The target, an OB-fold domain-containing protein from Gammaproteobacteria, has this sequence: MKKVIFLFATLALPLTATAAQGGYTGPNETQGASATVAQAMQAKDDTRVTLTGHIIASLGDEDYRFKDSTGEMIVEIDNHLWGDQQVGPETQVTLMGEVDKDLNGTTVDVDSVQIGQ

The starting design is a 93-residue minibinder: SEEEEALELYEIVAEYVEQKIAKIYRWYDEGNPKKALKMAKKAVLLVEKKRSKIENYPEAWKKWKKLLKIAKEVLKKFEKLYEEYLKREAENQ

A model of the two together, with the target as the first chain:
Amino acid sequence: MKKVIFLFATLALPLTATAAQGGYTGPNETQGASATVAQAMQAKDDTRVTLTGHIIASLGDEDYRFKDSTGEMIVEIDNHLWGDQQVGPETQVTLMGEVDKDLNGTTVDVDSVQIGQ
Amino acid sequence: SEEEEALELYEIVAEYVEQKIAKIYRWYDEGNPKKALKMAKKAVLLVEKKRSKIENYPEAWKKWKKLLKIAKEVLKKFEKLYEEYLKREAENQ
């Protein structure tokens, strides 16, 4: 009885503090592994990847040609993901997203763009 | 047989379409209706590009037409949702 009441008070404090306030600071398994273009082209569908390289051309419809030391591939970057950033072909970027692979080809659906590594 | 090969292709394409539909709903739920719409267009394209390998095989063709209809209905839904999104953005300016 007394132990149960004490446990409820303790549990209520963690629930009210929610992980959102302090956040988890340990490893983030959703970030995706660092990958090269060559590795991303061979990855399974839905694999999360982090790519570092250059966006060397716009292909229209929010598609871009991305290049690193291992090759080139198409990435999809919604216009809002650029934010206020100015990115040209000489700007090194780090892209996070997931591989979209089907019978027609392999691309990366980007959900984060950062300048630099 | 060729009919069995067409049915196997149908199953592979259907699996990719199901995976794309799941991504469409996820992108929309994450607040990205434009990515959802673009993925819906990819799903229809995937089915349409393989049509010629299926259309002459009656059992596979029946299944194919249903799959194409599903992909097109999803596309229509997300075209409408994207239009509604654009209207709300215009009203908030």

The site is a strongly acidic surface of strands and loops, including target D46, E76, D78, E98, D100 and D109, next to a loop bearing L103 and N104. The binder faces it with helices 1 and 2. All structures and binding effects described here come from computation, not experiment. Each step edits the best design so far, called the parent.

Binder K42, on helix 2, forms salt bridges with target E76, D100 and D109. What does K42R do?

Predicted affinity falls, and the variant cannot be placed reliably on the target. Since the charge is unchanged, arginine's bulkier tip may fit poorly in this parent. The edit is dropped.

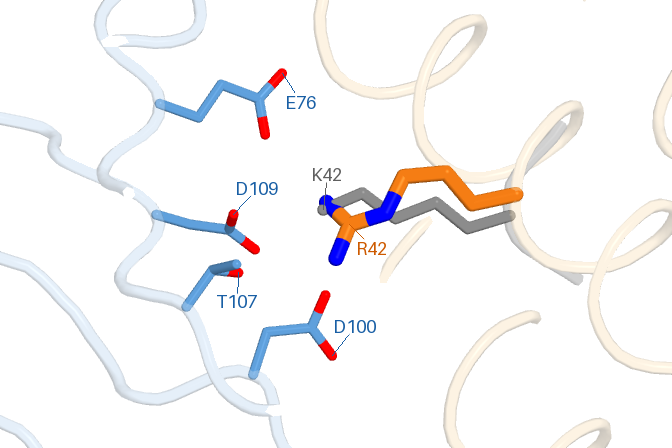
K42R overlaid on the parent's pose near target E76, D100 and D109, with the old side chain gray, the new one orange and target residues blue. Each close-up shows one of several predicted models, with close polar atoms joined by dashes; the description keeps to bonds found in a majority of the models.

On the same helix, K35 lies against target D78, pairs with its charge and hydrogen-bonds to the backbone of V110. How does K35Y fare?

It scores below the parent, with no dependable binding pose. Tyrosine cannot form the salt bridge, and its ring probably suits this acidic spot less well.

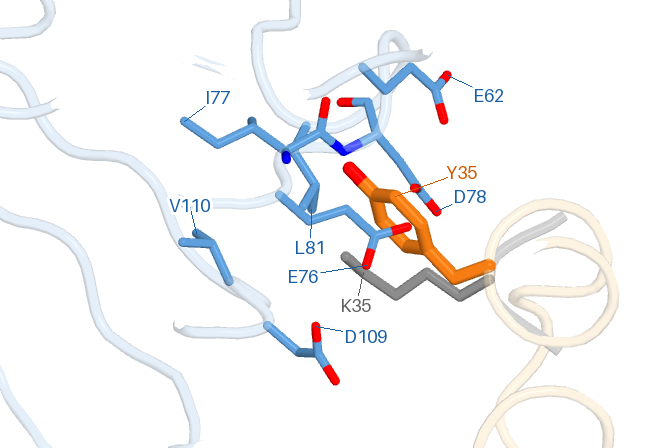
K35Y overlaid on the parent's pose, near target E76, D78 and V110.

R26, on helix 1, makes a salt bridge with target E98. What follows from R26K?

The edit is expected to hurt, and the binder's placement becomes uncertain. Lysine keeps the charge but may lack the reach or hydrogen-bonding geometry of arginine.

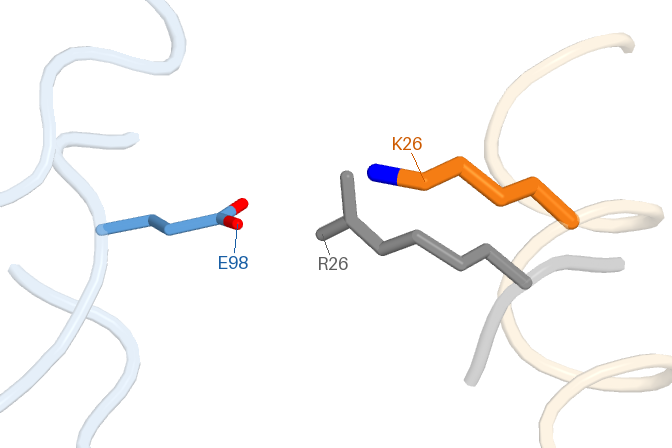
R26K beside target E98.

V13 on helix 1 grazes target L103, while M39 on helix 2 grazes target D100 and D109. What happens with V13E and M39E together?

The pair is computed to be unfavorable, and no clear pose emerges. Repulsion between the new glutamates and the acidic site is plausible, though neither edit is tested alone.

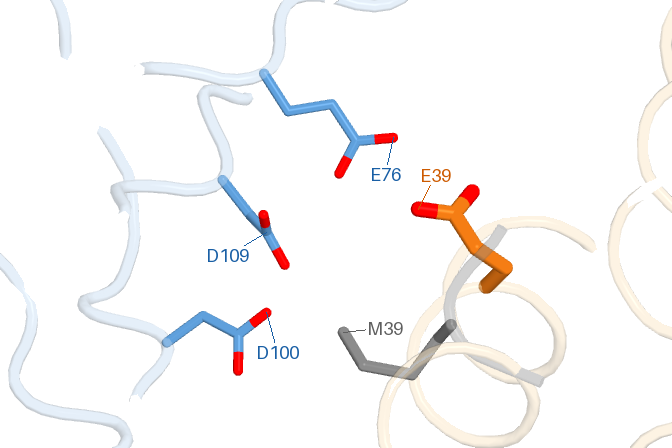
M39E with target E76, D100 and D109.

K49, on helix 2, makes only glancing contact with target N104. What is the effect of K49T?

Predicted affinity rises, and the edit is carried forward. T49 hydrogen-bonds to target N104, and binder L46 now rests against target D102. A short hydroxyl-bearing side chain seems a better partner for the neutral amide than a long lysine.

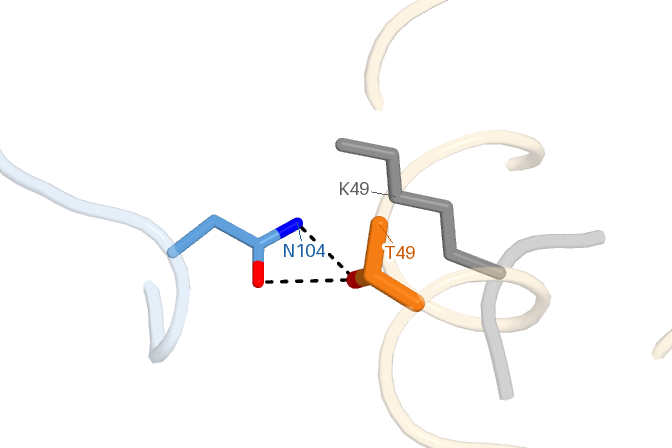
K49T beside target N104.

In this parent, Y16 on helix 1 leans on target D102 and L103, and K42 pairs with target D100. How do Y16Q and K42R perform together?

They score far above the parent, and both are kept. Q16 stays against target D102 and hydrogen-bonds to the L103 backbone, while R42 bridges target D100 and D109. Binder W27, K35 and M39 gain contacts with target D109, V110 and D100, respectively. Because K42R alone is unfavorable in the starting design, its effect may depend on the residues at 16 or 49, but the gain cannot be assigned to either edit.

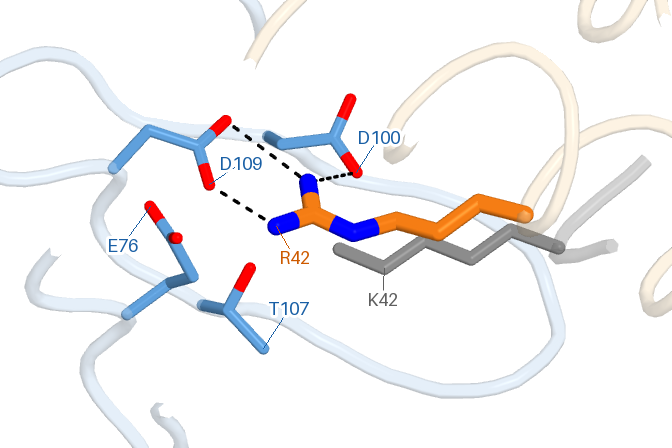
K42R among target E76, D100, T107 and D109.

K20, on helix 1, forms salt bridges with target D100 and D102 and lies along the latter. What does K20V bring?

It is expected to reduce affinity sharply, and the model finds no reliable pose. Valine is short and uncharged, so loss of the pairing with these aspartates is the likely cause.

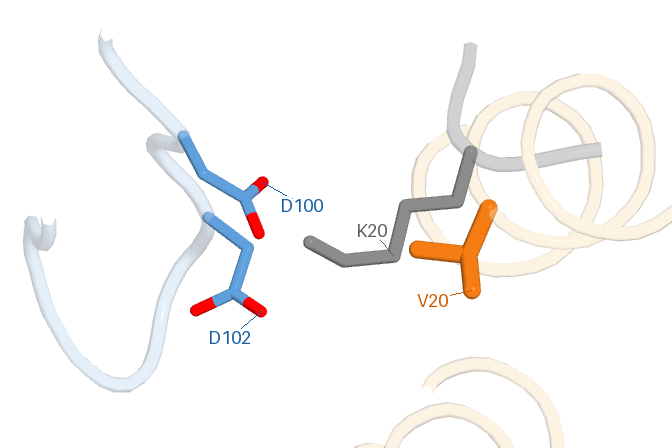
K20V with target D100 and D102.

Binder Q16 contacts target D102 and bonds to the L103 backbone. Where does Q16H rank?

It scores about level with the parent, so Q16 stays. H16 sits against target D102 and L103, and binder L46 gains contact with L103, while binder W27 loses target D109. These changes may offset one another, and the backbone hydrogen bond appears dispensable.

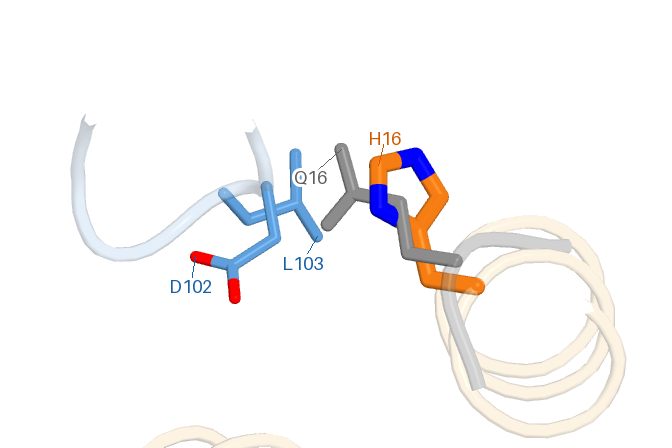
Q16H with target D102 and L103.

K50, on helix 2, touches target L103 and hydrogen-bonds to N104. What comes of K50Q?

The edit is expected to enhance affinity and joins the parent. Q50 keeps the L103 contact without the hydrogen bond, and binder T49 now nestles against target N104. A neutral side chain may suit this uncharged part of the loop better.

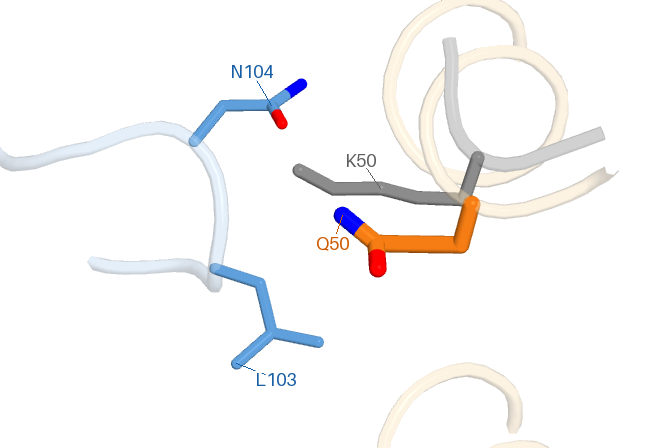
K50Q beside target L103 and N104.

With binder Q50 resting on target L103, what does Q50Y do?

Predicted affinity is essentially unchanged, and Q50 remains. Tyrosine also contacts L103 and adds a hydrogen bond to its backbone, for no net gain. The position seems to accept neutral side chains of different sizes.

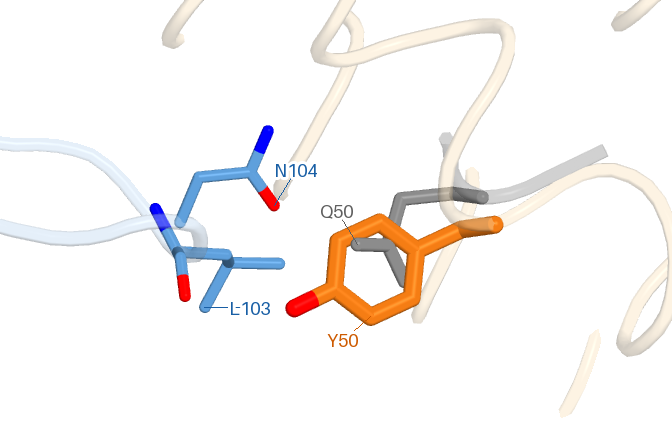
Q50Y beside target L103 and N104.

K38, on helix 2, forms salt bridges with target D63 and E76, lies against D61 and E76, and bonds to the D61 backbone. How does K38L compare?

It is computed to be roughly neutral and is not adopted. L38 contacts target E62 and E76. Binder K34 now meets target E62 and binder K41 pairs with target D61, so neighboring lysines may compensate for the lost charge.

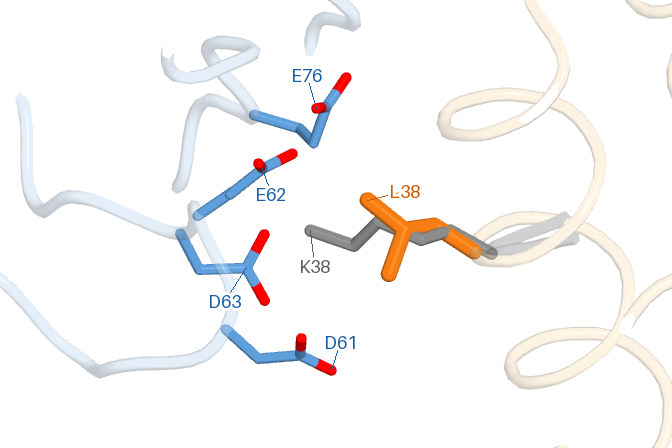
K38L among target D61, E62, D63 and E76.

On helix 1, L9 brushes target L103, and K23 forms salt bridges with target D45, D46 and D100. What results from L9V with K23A?

Predicted affinity falls steeply. V9 has no stable contact, and A23 scarcely reaches target D46. Binder R26 picks up D46 and binder K34 and K38 engage target E62, but K38 loses target D63 and T49 loses its bond to target N104. Removing lysine from the acidic cluster is the likelier cause, although the edits are not separated.

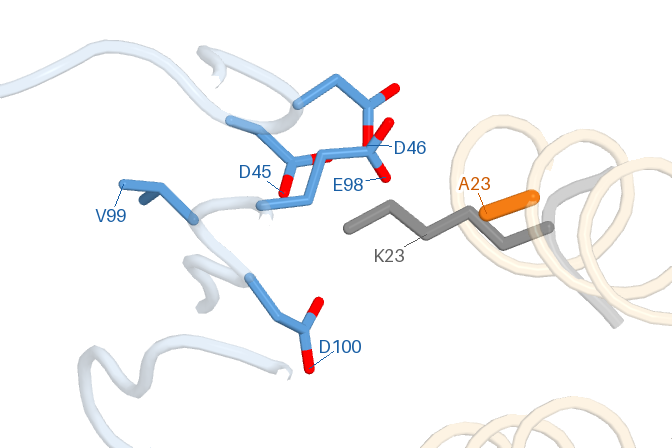
K23A with target D45, D46 and D100.

Binder R26 pairs with target E98, and binder L46, on helix 2, covers target D102 and L103. What about R26L plus L46K?

The variant scores far below the parent and has no trustworthy pose. One edit removes a salt bridge and the other puts a charge into a partly nonpolar contact, so either or both could be responsible.

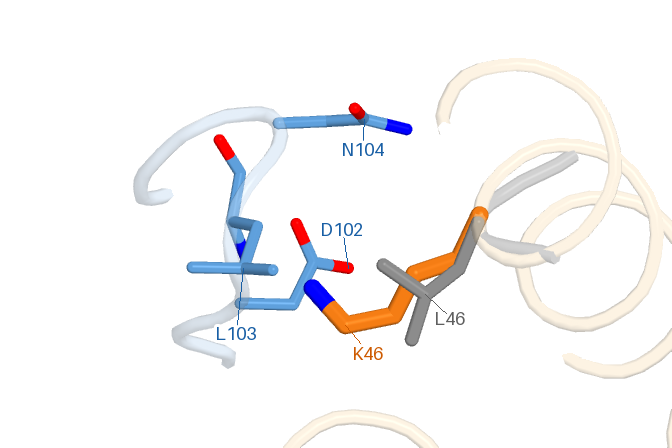
L46K overlaid on the parent's pose, near target D102, L103 and N104.

Binder K35 now pairs with target E76 and D78 and bonds to the V110 backbone, while binder L45 skims target N104. How do K35E and L45F fare?

Together they are computed to be strongly unfavorable. E35 still touches target D78, with its negative charge close to those of E76, D78 and D109. F45 remains marginal, and binder T49 loses its packing against target N104. Repulsion at position 35 is the most plausible explanation, though L45F may contribute.

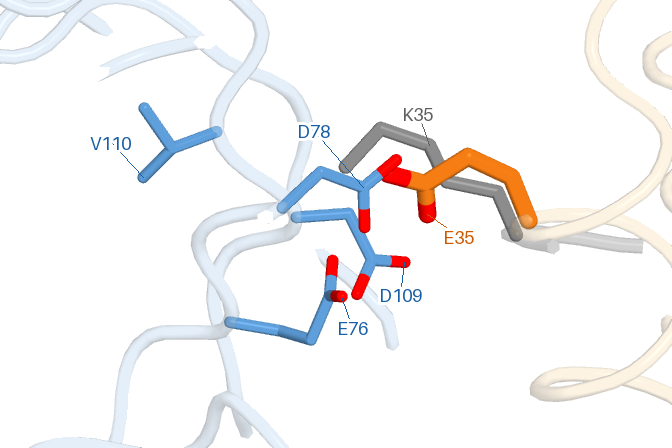
K35E among target E76, D78, D109 and V110.

Binder K38 still engages target D61, D63 and E76. What is the effect of K38N?

Predicted affinity holds about steady, and the parent is retained. N38 hydrogen-bonds to target E62 and E76, while binder K34 and K41 again reach target E62 and D61. As with leucine, the neighbors seem able to cover for the missing lysine.

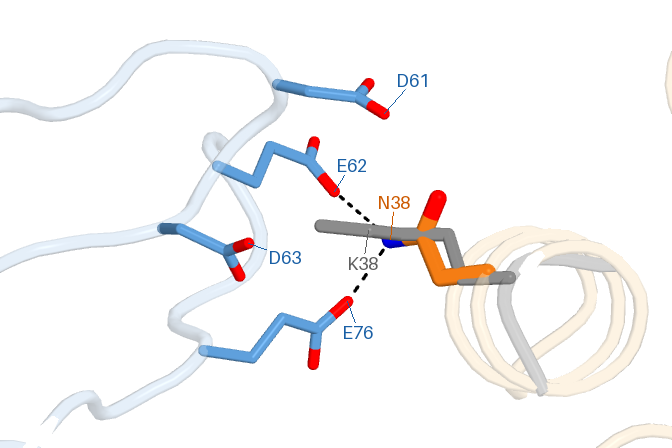
K38N among target D61, E62, D63 and E76.

Binder K23 pairs with target D45, D46 and D100, and binder R42 with target D100 and D109. What do K23M and R42P do?

They are expected to hurt greatly, and the pose is unresolved. Both remove positive charge near target D100, and proline may also distort helix 2. Their separate shares are unknown.

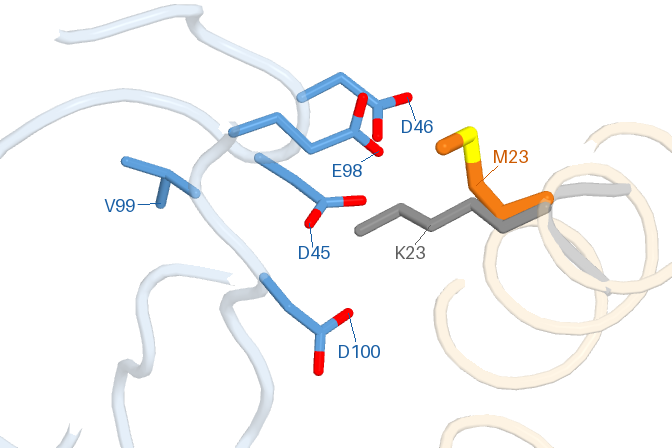
K23M overlaid on the parent's pose, near target D45, D46 and D100.

Binder L46 sits against target D102 and L103. What happens with L46E?

Predicted affinity falls a long way, with no convincing placement of the binder. Glutamate probably gives up nonpolar contact with L103 while being repelled by D102.

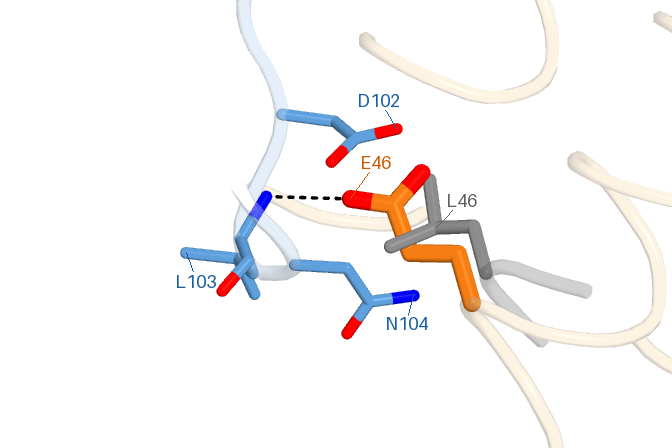
L46E overlaid on the parent's pose, near target D102, L103 and N104.

Binder Q16 contacts target D102 and the L103 backbone, while binder T49 touches and hydrogen-bonds to target N104. Where do Q16I and T49Q leave the design?

It scores far below the parent. I16 hardly reaches target D102 and L103, Q49 keeps the hydrogen bond without the close packing, and binder I12 loses target L103. A looser fit around this loop may explain the result, but neither edit can be singled out.

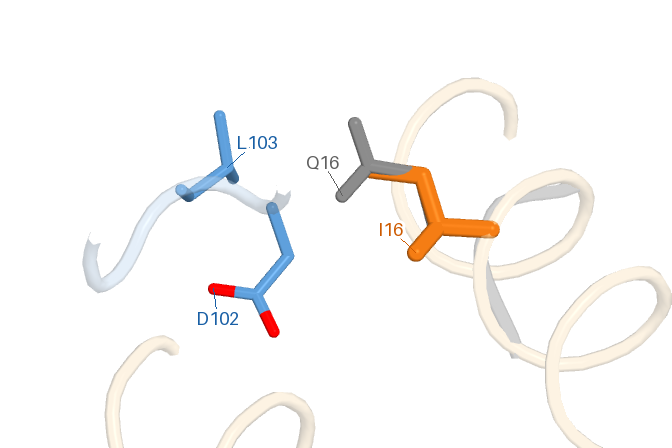
Q16I near target D102 and L103, with the parent overlaid on the variant's pose.

The best design overall carries Y16Q, K42R, K49T and K50Q. It scores far above the start and has a confidently predicted interface. Its sequence is: SEEEEALELYEIVAEQVEQKIAKIYRWYDEGNPKKALKMAKRAVLLVETQRSKIENYPEAWKKWKKLLKIAKEVLKKFEKLYEEYLKREAENQ

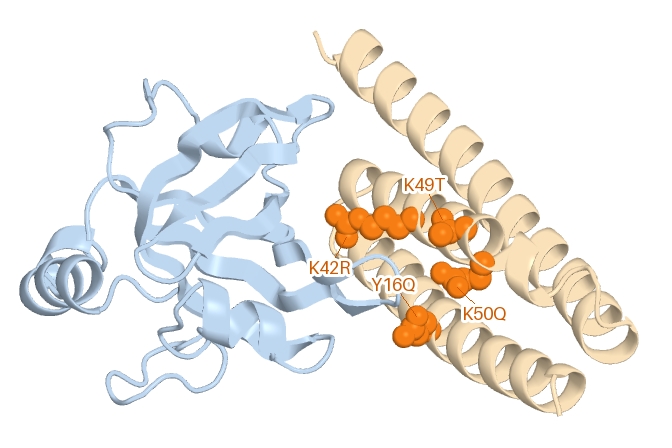
The final complex, with the target pale blue, the binder pale orange and side chains that differ from the start as orange spheres.

The predictions favor a binder that meets this target's acidic surface with long, positive side chains: K20 at target D100 and D102, K23 at D45, D46 and D100, R26 at E98, and K35 at E76 and D78. Shape matters too, as arginine is preferred to lysine at binder position 26, while R42 is favored in a design that also has Q16 and T49. Binder W27 and M39 add packing beside these salt bridges, and position 38 tolerates leucine or asparagine.

Around target L103 and N104, the predictions favor close-fitting neutral binder residues: glutamine or histidine at 16, leucine at 46, threonine at 49, and glutamine or tyrosine at 50. They argue against acidic side chains facing the target's carboxylates, removing the positive charge at binder positions 20, 23, 26 or 35, charging position 46, and probably placing proline within helix 2, though several of these warnings rest on paired edits.